# Mutating a nanobody against a calponin-homology domain

The surface this nanobody covers is mostly helical, with exposed aromatic and aliphatic side chains lying among arginines, glutamines and a few loop residues. It belongs to a calponin-homology (CH) domain-containing protein from Pancrustacea. All structures and effects on binding described here are predicted by a model, not measured in a laboratory.

Target sequence: MCEESWRDCCAWLTRIGLITQEHRANSPTATVKDLAYNLRDGVQICRLLNLIQPNSLDLKDISQKPQMAQFLCLRNIRTFLQVCKNVFELKDTDLFQPSMLFDLSDFGKVLCTLSKLSSCPKAQRSNIP

Starting nanobody: EVQLVESGGGLVQAGDSLRLSCTASGRTISGSEVAWFRQAPGKEREFVSVIDLRKGNTDYADSVRGRFSISADSAKNTVYLQMNSLKPEDTAVYYCAVFDPSIDDPFLDLDELFHWGQGTQVTVSS

A model of the two together, with the target as the first chain:
């Protein structure tokens, strides 16, 4: 169940240009952890928002190289969730809690949020696939 | 409950160096993340630097990268901020803060995610 959902997520992230086809998460031998570890520091999910809609957030407001410092990663993740709610109008029930990504305590909920984001009106208008 | 006491602030001239100390009591900080923030008059509190005392990882705001250095002495339960090449723009109250990772609500204010010290004034004259 989670296995197919995370590969659909990788396909979307590739189509929108966040990751390349050659990215480790796109390998035939990849597991969901390869995607999860790539997203864990919050940097890529914040960049994703600007790919969907330019200027959704200012990347100077996040930690670009948090080096897995917990606070900096959580700040990035918190920024992502705040913009998802305030700019992309996701409901609180669509959003994951920061620990679900940072601690990988419920990556399925993270995937659900990304799925909701991919189908929101702003993503559909800005994305031709 | 952790208590944090900053020290080492003062009045210095542009180009000078200053070292701030943050000593914790009530709890050891060796497994914690400790950050420095600063607040200039009329401005919001801003991130300066952080150290993850468990792993030793550090990070800095771009405005201080290369000039400031954060370090720790776990035996003394103390974190330091070495500030070199000080500029008038660095004038602020500097706060030490310990991150509370138990709070998972993404919409709480940043202030609610930390246990804060009282602050120490740094003034850099031109």
């Amino acid at each position: 169940m989670c296995e197919e959902s995370w590969r659909d997520c990788c396909a979307w992230l590739t189509r929108i240009g966040l990751i390349t086809q050659e990215h480790r998460a796109n390998s035939p031998t990849a597991t969901v952890k390869d995607l999860a570890y790539n997203l864990r520091d919050g940097v890529q999910i914040c960049r994703l928002l600007n790919l969907i809609q330019p200027n959704s957030l200012d990347l100077k407001d996040i930690s670009q190289k948090p080096q897995m410092a917990q606070f900096l990663c959580l700040r990035n993740i918190r920024t992502f969730l705040q913009v998802c709610k305030n700019v992309f109008e996701l409901k609180d029930t669509d959003l994951f809690q920061p620990s679900m990504l940072f601690d990988l305590s419920d990556f399925g909920k993270v995937l659900c949020t990304l799925s909701k984001l991919s189908s929101c009106p702003k993503a559909q208008r800005s994305n031709i696939p | 409950e952790v208590q944090l006491v900053e020290s080492g602030g003062g009045l210095v001239q542009a180009g000078d160096s200053l070292r701030l100390s943050c000593t914790a009591s009530g709890r050891t900080i060796s497994g914690s993340e400790v950050a420095w923030f600063r607040q200039a008059p009329g401005k919001e509190r801003e991130f300066v630097s952080v150290i993850d005392l468990r792993k030793g990882n550090t990070d800095y705001a771009d405005s201080v990268r290369g000039r400031f250095s954060i370090s720790a002495d776990s035996a003394k339960n103390t974190v330091y901020l070495q500030m070199n090449s000080l500029k008038p723009e660095d004038t602020a109250v500097y706060y030490c803060a310990v991150f509370d990772p138990s709070i998972d609500d993404p919409f709480l204010d940043l202030d609610e995610l930390f246990h804060w010290g009282q602050g120490t004034q740094v003034t850099v004259s031109s």

Residues are numbered sequentially along each chain, not by an antibody scheme. Each trial mutates the parent, meaning the best design so far, and is compared with it.

## Trial 1: F99L/L113H

Both mutations fall in the binder's CDR3, where F99 rests against target F71 and L74, and L113 against target R78. Computed binding goes down, and the variant cannot be placed reliably on the target. A smaller residue at 99 or a more polar one at 113 could loosen the packing, but their effects are not separated.

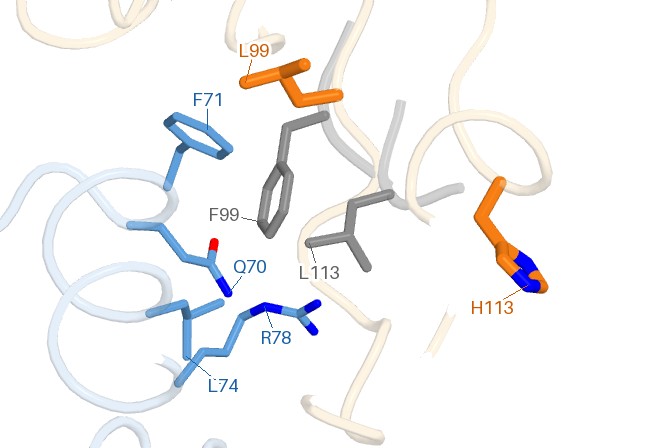
F99L/L113H, with old side chains in gray, new ones in orange, and target Q70, F71, L74 and R78 in blue. Each close-up shows one of several predicted models, with close polar atoms joined by dashes; some don't hold up in repeat predictions, and the text doesn't count them.

## Trial 2: E33L

In CDR1, E33 lies against target Q70 and F71 and hydrogen-bonds to their backbone. With leucine there, computed binding goes down sharply. No dependable pose emerges, plausibly because a hydrocarbon side chain cannot make those bonds.

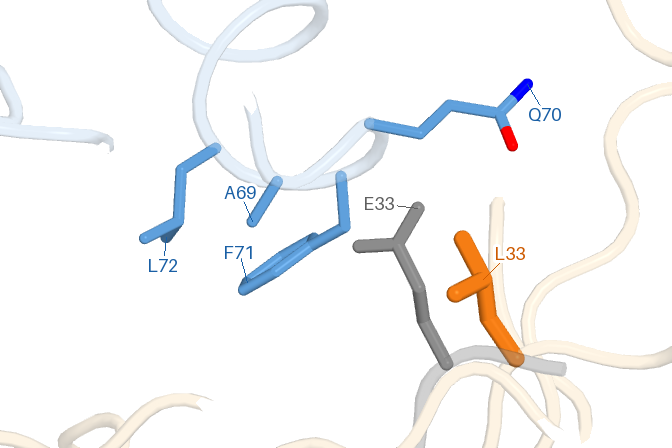
E33L beside target A69, Q70, F71 and L72.

## Trial 3: F99T

Threonine replaces the CDR3 ring that touches target F71 and L74. Computed binding goes far down, and the binder's position becomes uncertain. A small polar residue probably covers too little of this hydrophobic patch.

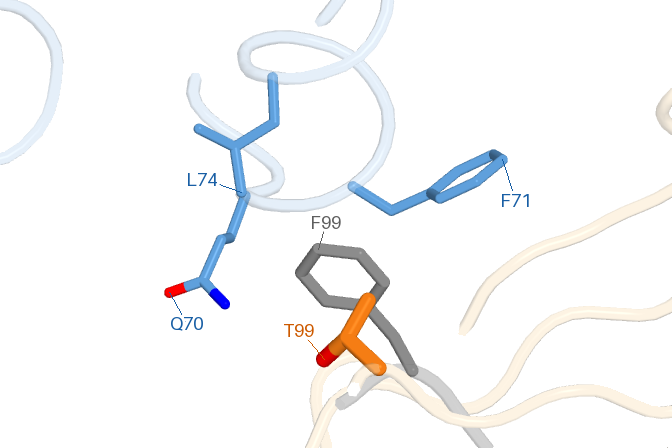
F99T with target Q70, F71 and L74.

## Trial 4: N57L

N57, in CDR2, hydrogen-bonds to the backbone of target Q67. Changing it to leucine sends computed binding down. L57 only grazes target M68, and binder F107 loses contact with target L81. The mutation seems to give up a hydrogen bond for little packing in return.

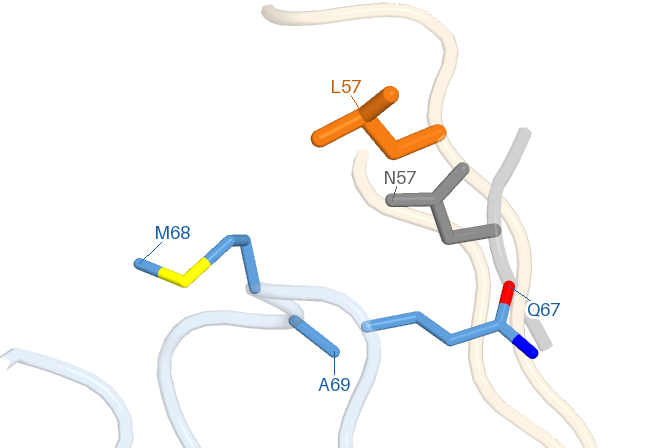
N57L near target Q67, M68 and A69.

## Trial 5: D104S/L110F

In CDR3, D104 hydrogen-bonds to both the backbone and side chain of target S99, while L110 has no consistent partner. Computed binding goes down for the pair, with no trustworthy pose to inspect. Serine may be too short to keep the S99 bonds, though added bulk at 110 could also be responsible.

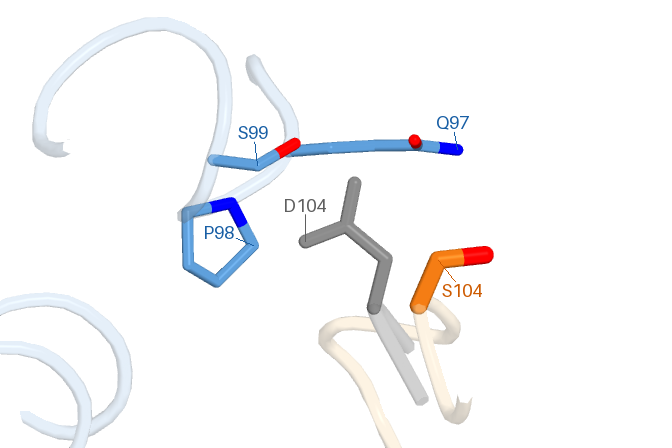
D104S next to target Q97, P98 and S99.

## Trial 6: P106Q/L108G

CDR3 residue P106 nestles against target R78, L81 and P98, and its backbone hydrogen-bonds to target Q82. Binder L108 makes no lasting contact. Together the mutations bring computed binding down and leave the pose unresolved. Removing proline and adding glycine both free the backbone, so the loop may hold its shape less well.

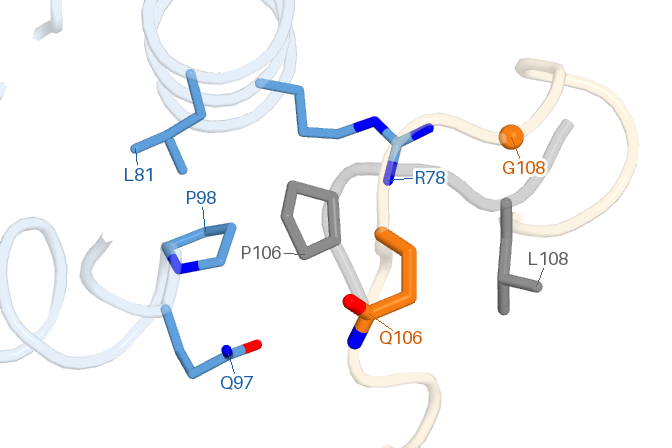
P106Q/L108G laid onto the parent's pose, with target R78, L81, Q97 and P98.

## Trial 7: F107Y

This mutation adds a hydroxyl to a CDR3 ring seated among target L81, Q82, K85 and L95. Computed binding goes down steeply. The model finds no convincing placement, which suggests that the site lacks room or a bonding partner for the hydroxyl.

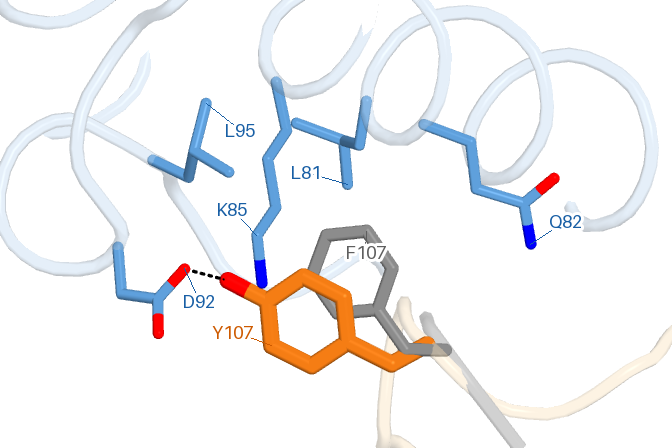
F107Y among target L81, Q82, K85, D92 and L95.

## Trial 8: N57I/D59P

In CDR2, N57 bonds to the backbone of target Q67, and D59 leans on target L72. Computed binding goes up, and the double mutant becomes the parent.

Both new residues touch target A69, and P59 keeps the L72 contact, although binder E33 stops packing against target F71. Nonpolar side chains likely suit this alanine and leucine surface. Neither mutation can be credited alone, and N57L shows that simply making position 57 hydrophobic is not enough.

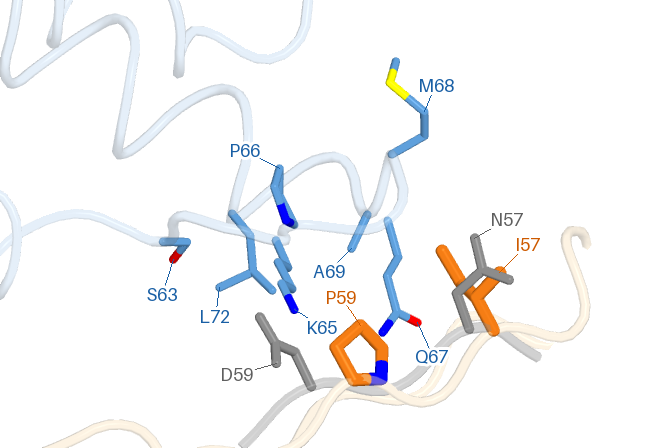
N57I/D59P with nearby target residues, including Q67, M68, A69 and L72.

## Trial 9: L110E

In the new parent, L110 of CDR3 touches target F71. Glutamate takes computed binding up and is carried forward. E110 still lies against F71 and adds a salt bridge to target R75, while binder F47 loses its F71 contact. Glutamate appears to do two jobs, packing with its methylene groups and pairing charges with its tip.

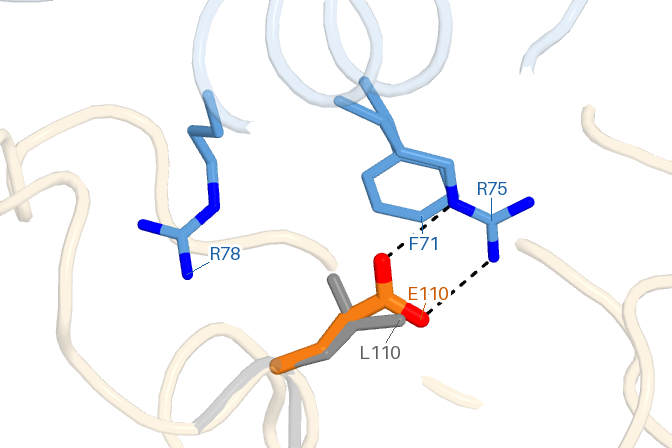
L110E with target F71, R75 and R78.

## Trial 10: E33H

Histidine replaces the CDR1 glutamate that touches target Q70 and bonds to the backbone of Q70 and F71. Computed binding goes down. H33 stays against Q70 but makes neither hydrogen bond. As with leucine, the likely cost is the carboxylate, a good acceptor for backbone NH groups.

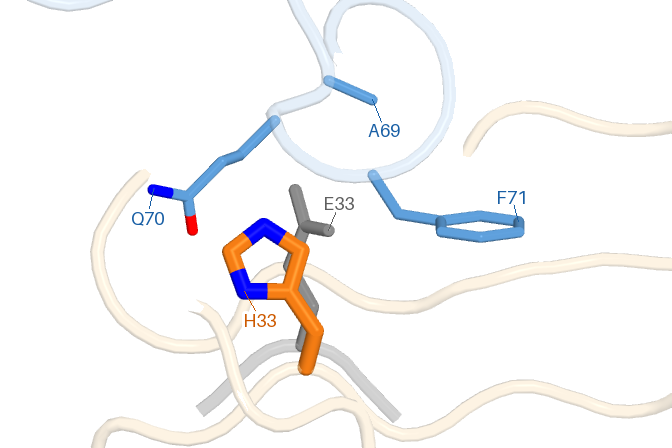
E33H beside target A69, Q70 and F71.

## Trial 11: V50D

V50, in CDR2, makes a hydrophobic contact with target L72. With aspartate in its place, computed binding goes up, and this variant becomes the parent.

D50 only brushes target F71, but binder E33 and F47 both regain their packing against that ring. Meanwhile E33 gives up its packing and backbone bond with target Q70, and binder K55 loses a bond to the backbone of target M68. The binder may settle better around F71, but the contacts do not clearly explain the gain.

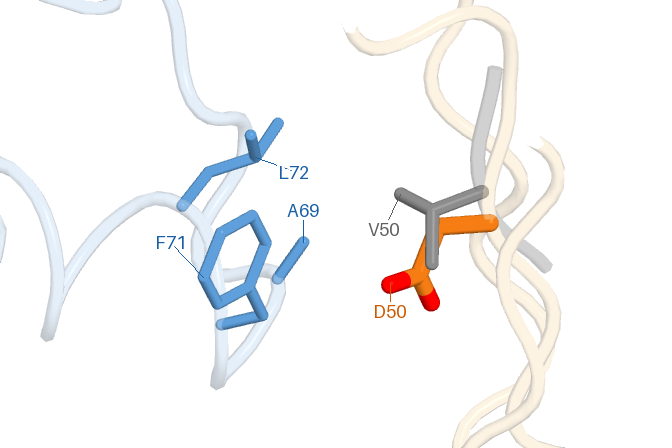
V50D near target A69, F71 and L72.

## Trial 12: L113Y

L113 of CDR3 lies against target R78. Tyrosine drives computed binding far down. Y113 still touches R78, but the backbone of binder L108 loses a hydrogen bond it makes to that arginine in the parent. Other contacts rearrange too: binder F47 moves from target F71 to A69, and binder P59 leaves target L72. The larger ring may push the interface out of register.

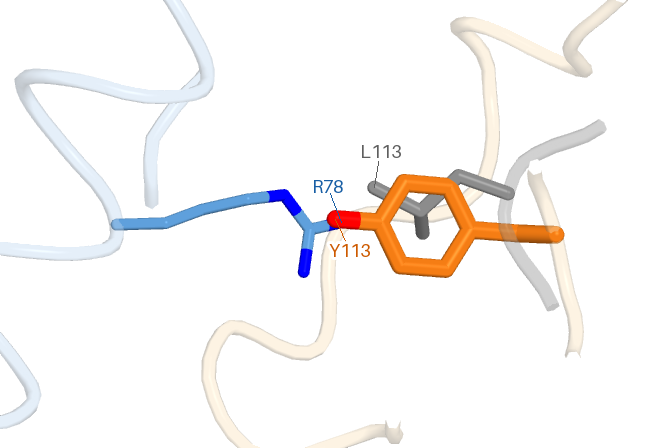
L113Y against target R78.

## Trial 13: E33K/D105W

Binder E33 now hydrogen-bonds to target Q70 and the backbone of F71, while the backbone of D105, in CDR3, bonds to target R78. Computed binding goes down by a wide margin.

The binder shifts, leaving K33 against target Q70 and L74 without those bonds, and W105 scarcely reaching target R78 and D92. Binder L108 also loses its bond to R78. Charge reversal at 33 and bulk at 105 are both plausible causes.

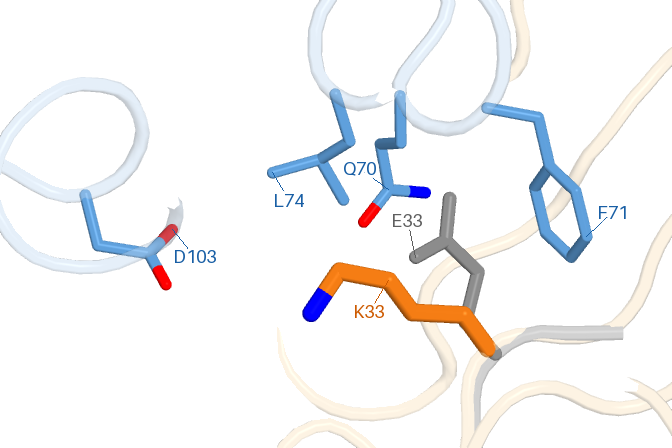
E33K with the parent laid onto the new pose, showing target Q70, F71, L74 and D103.

## Trial 14: P59D

This mutation restores the original CDR2 aspartate where proline touches target A69 and L72. Computed binding goes down heavily. D59 keeps L72 but loses A69. Because I57 stays in place, the trial isolates the proline's value in this parent, which probably comes from nonpolar packing, a stiffer backbone or both.

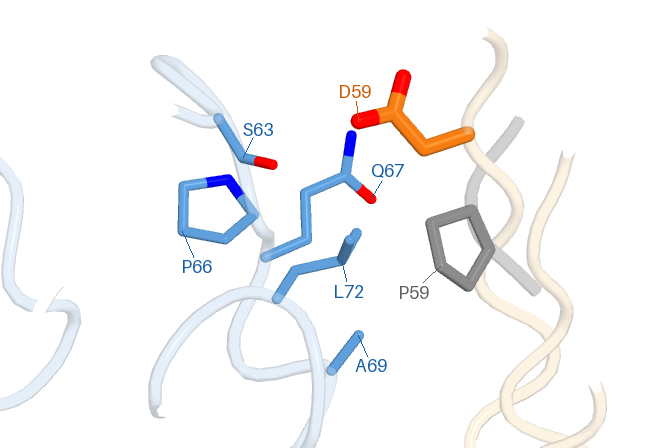
P59D with target S63, P66, Q67, A69 and L72.

## Trial 15: L108T

L108, in CDR3, hydrogen-bonds to target R78 through its backbone. Computed binding stays about level with threonine, and the parent keeps leucine. T108 makes the same bond, which probably explains the tolerance, since a backbone contact need not depend much on the side chain.

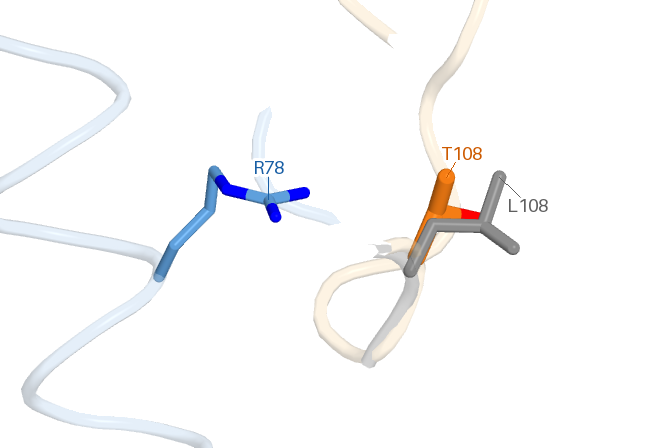
L108T next to target R78.

## Trial 16: E110D

Aspartate shortens the CDR3 side chain that rests on target F71 and pairs with target R75. Computed binding goes a long way down. D110 keeps both contacts and even adds a salt bridge to target R78. However, binder D105 loses its bond to R78, and binder F47 and F107 part from target F71 and L81, respectively. The shorter reach may distort the loop at a cost the extra salt bridge cannot repay.

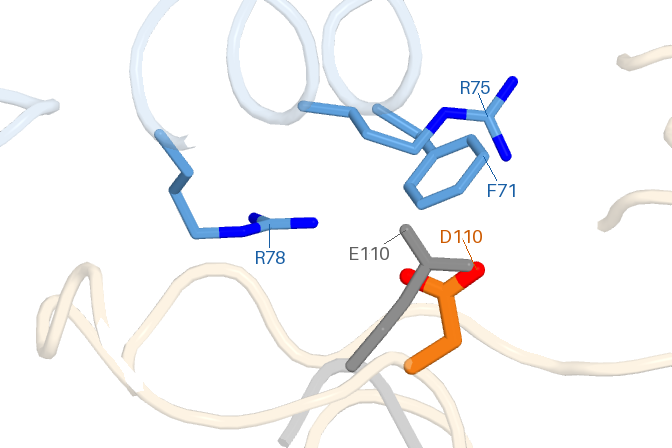
E110D among target F71, R75 and R78.

## Trial 17: F99I

Isoleucine replaces the CDR3 phenylalanine that now touches target Q70, F71 and L74. Computed binding goes down sharply. I99 reaches the same residues, but binder F47 and E110 lose target F71, and binder P59 loses target L72. New contacts from binder E33 and A35 evidently do not compensate. Together with the earlier mutations at 99, this suggests that the ring's size and flat shape matter beyond hydrophobicity.

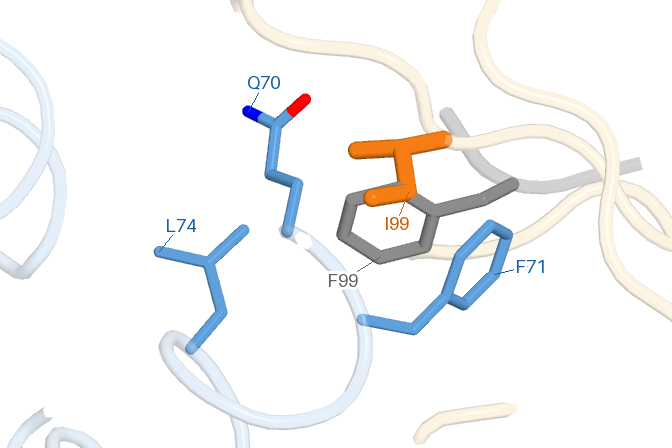
F99I against target Q70, F71 and L74.

## The final design

The best design is the parent from trial 11, carrying V50D/N57I/D59P/L110E. Its computed binding is far above that of the starting nanobody, and its interface is predicted with confidence.

Final sequence: EVQLVESGGGLVQAGDSLRLSCTASGRTISGSEVAWFRQAPGKEREFVSDIDLRKGITPYADSVRGRFSISADSAKNTVYLQMNSLKPEDTAVYYCAVFDPSIDDPFLDEDELFHWGQGTQVTVSS

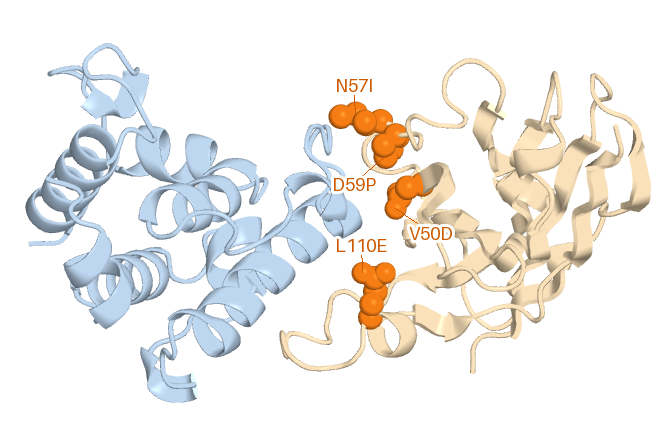
The whole final complex, with the target in pale blue, the binder in pale orange and the mutated side chains as orange spheres.

## What this target wants from a binder

The predictions favor aromatic packing around target F71, supplied by binder F99 and F114 and the framework residues F37 and F47. On a second patch, around target L81, L95 and P98, they favor keeping binder P106 and F107. Beside target A69 and L72, they prefer proline at binder position 59, here accompanied by I57.

Acidic residues supply the main polar contacts. Binder E33 bonds to target Q70 and the F71 backbone, binder D104 bonds to target S99, and binder E110 pairs with target R75. Target R78 is held by the backbone of binder D105 and L108, with L113 alongside. Aspartate is also favored over valine at binder position 50, for reasons that remain unclear.

In the binder, the predictions argue against removing the carboxylate at 33, replacing the ring at 99, restoring aspartate at 59, shortening E110, or placing tyrosine at 107 or 113. Even conservative mutations can lower computed binding greatly here, so judge each by the contacts across the whole interface.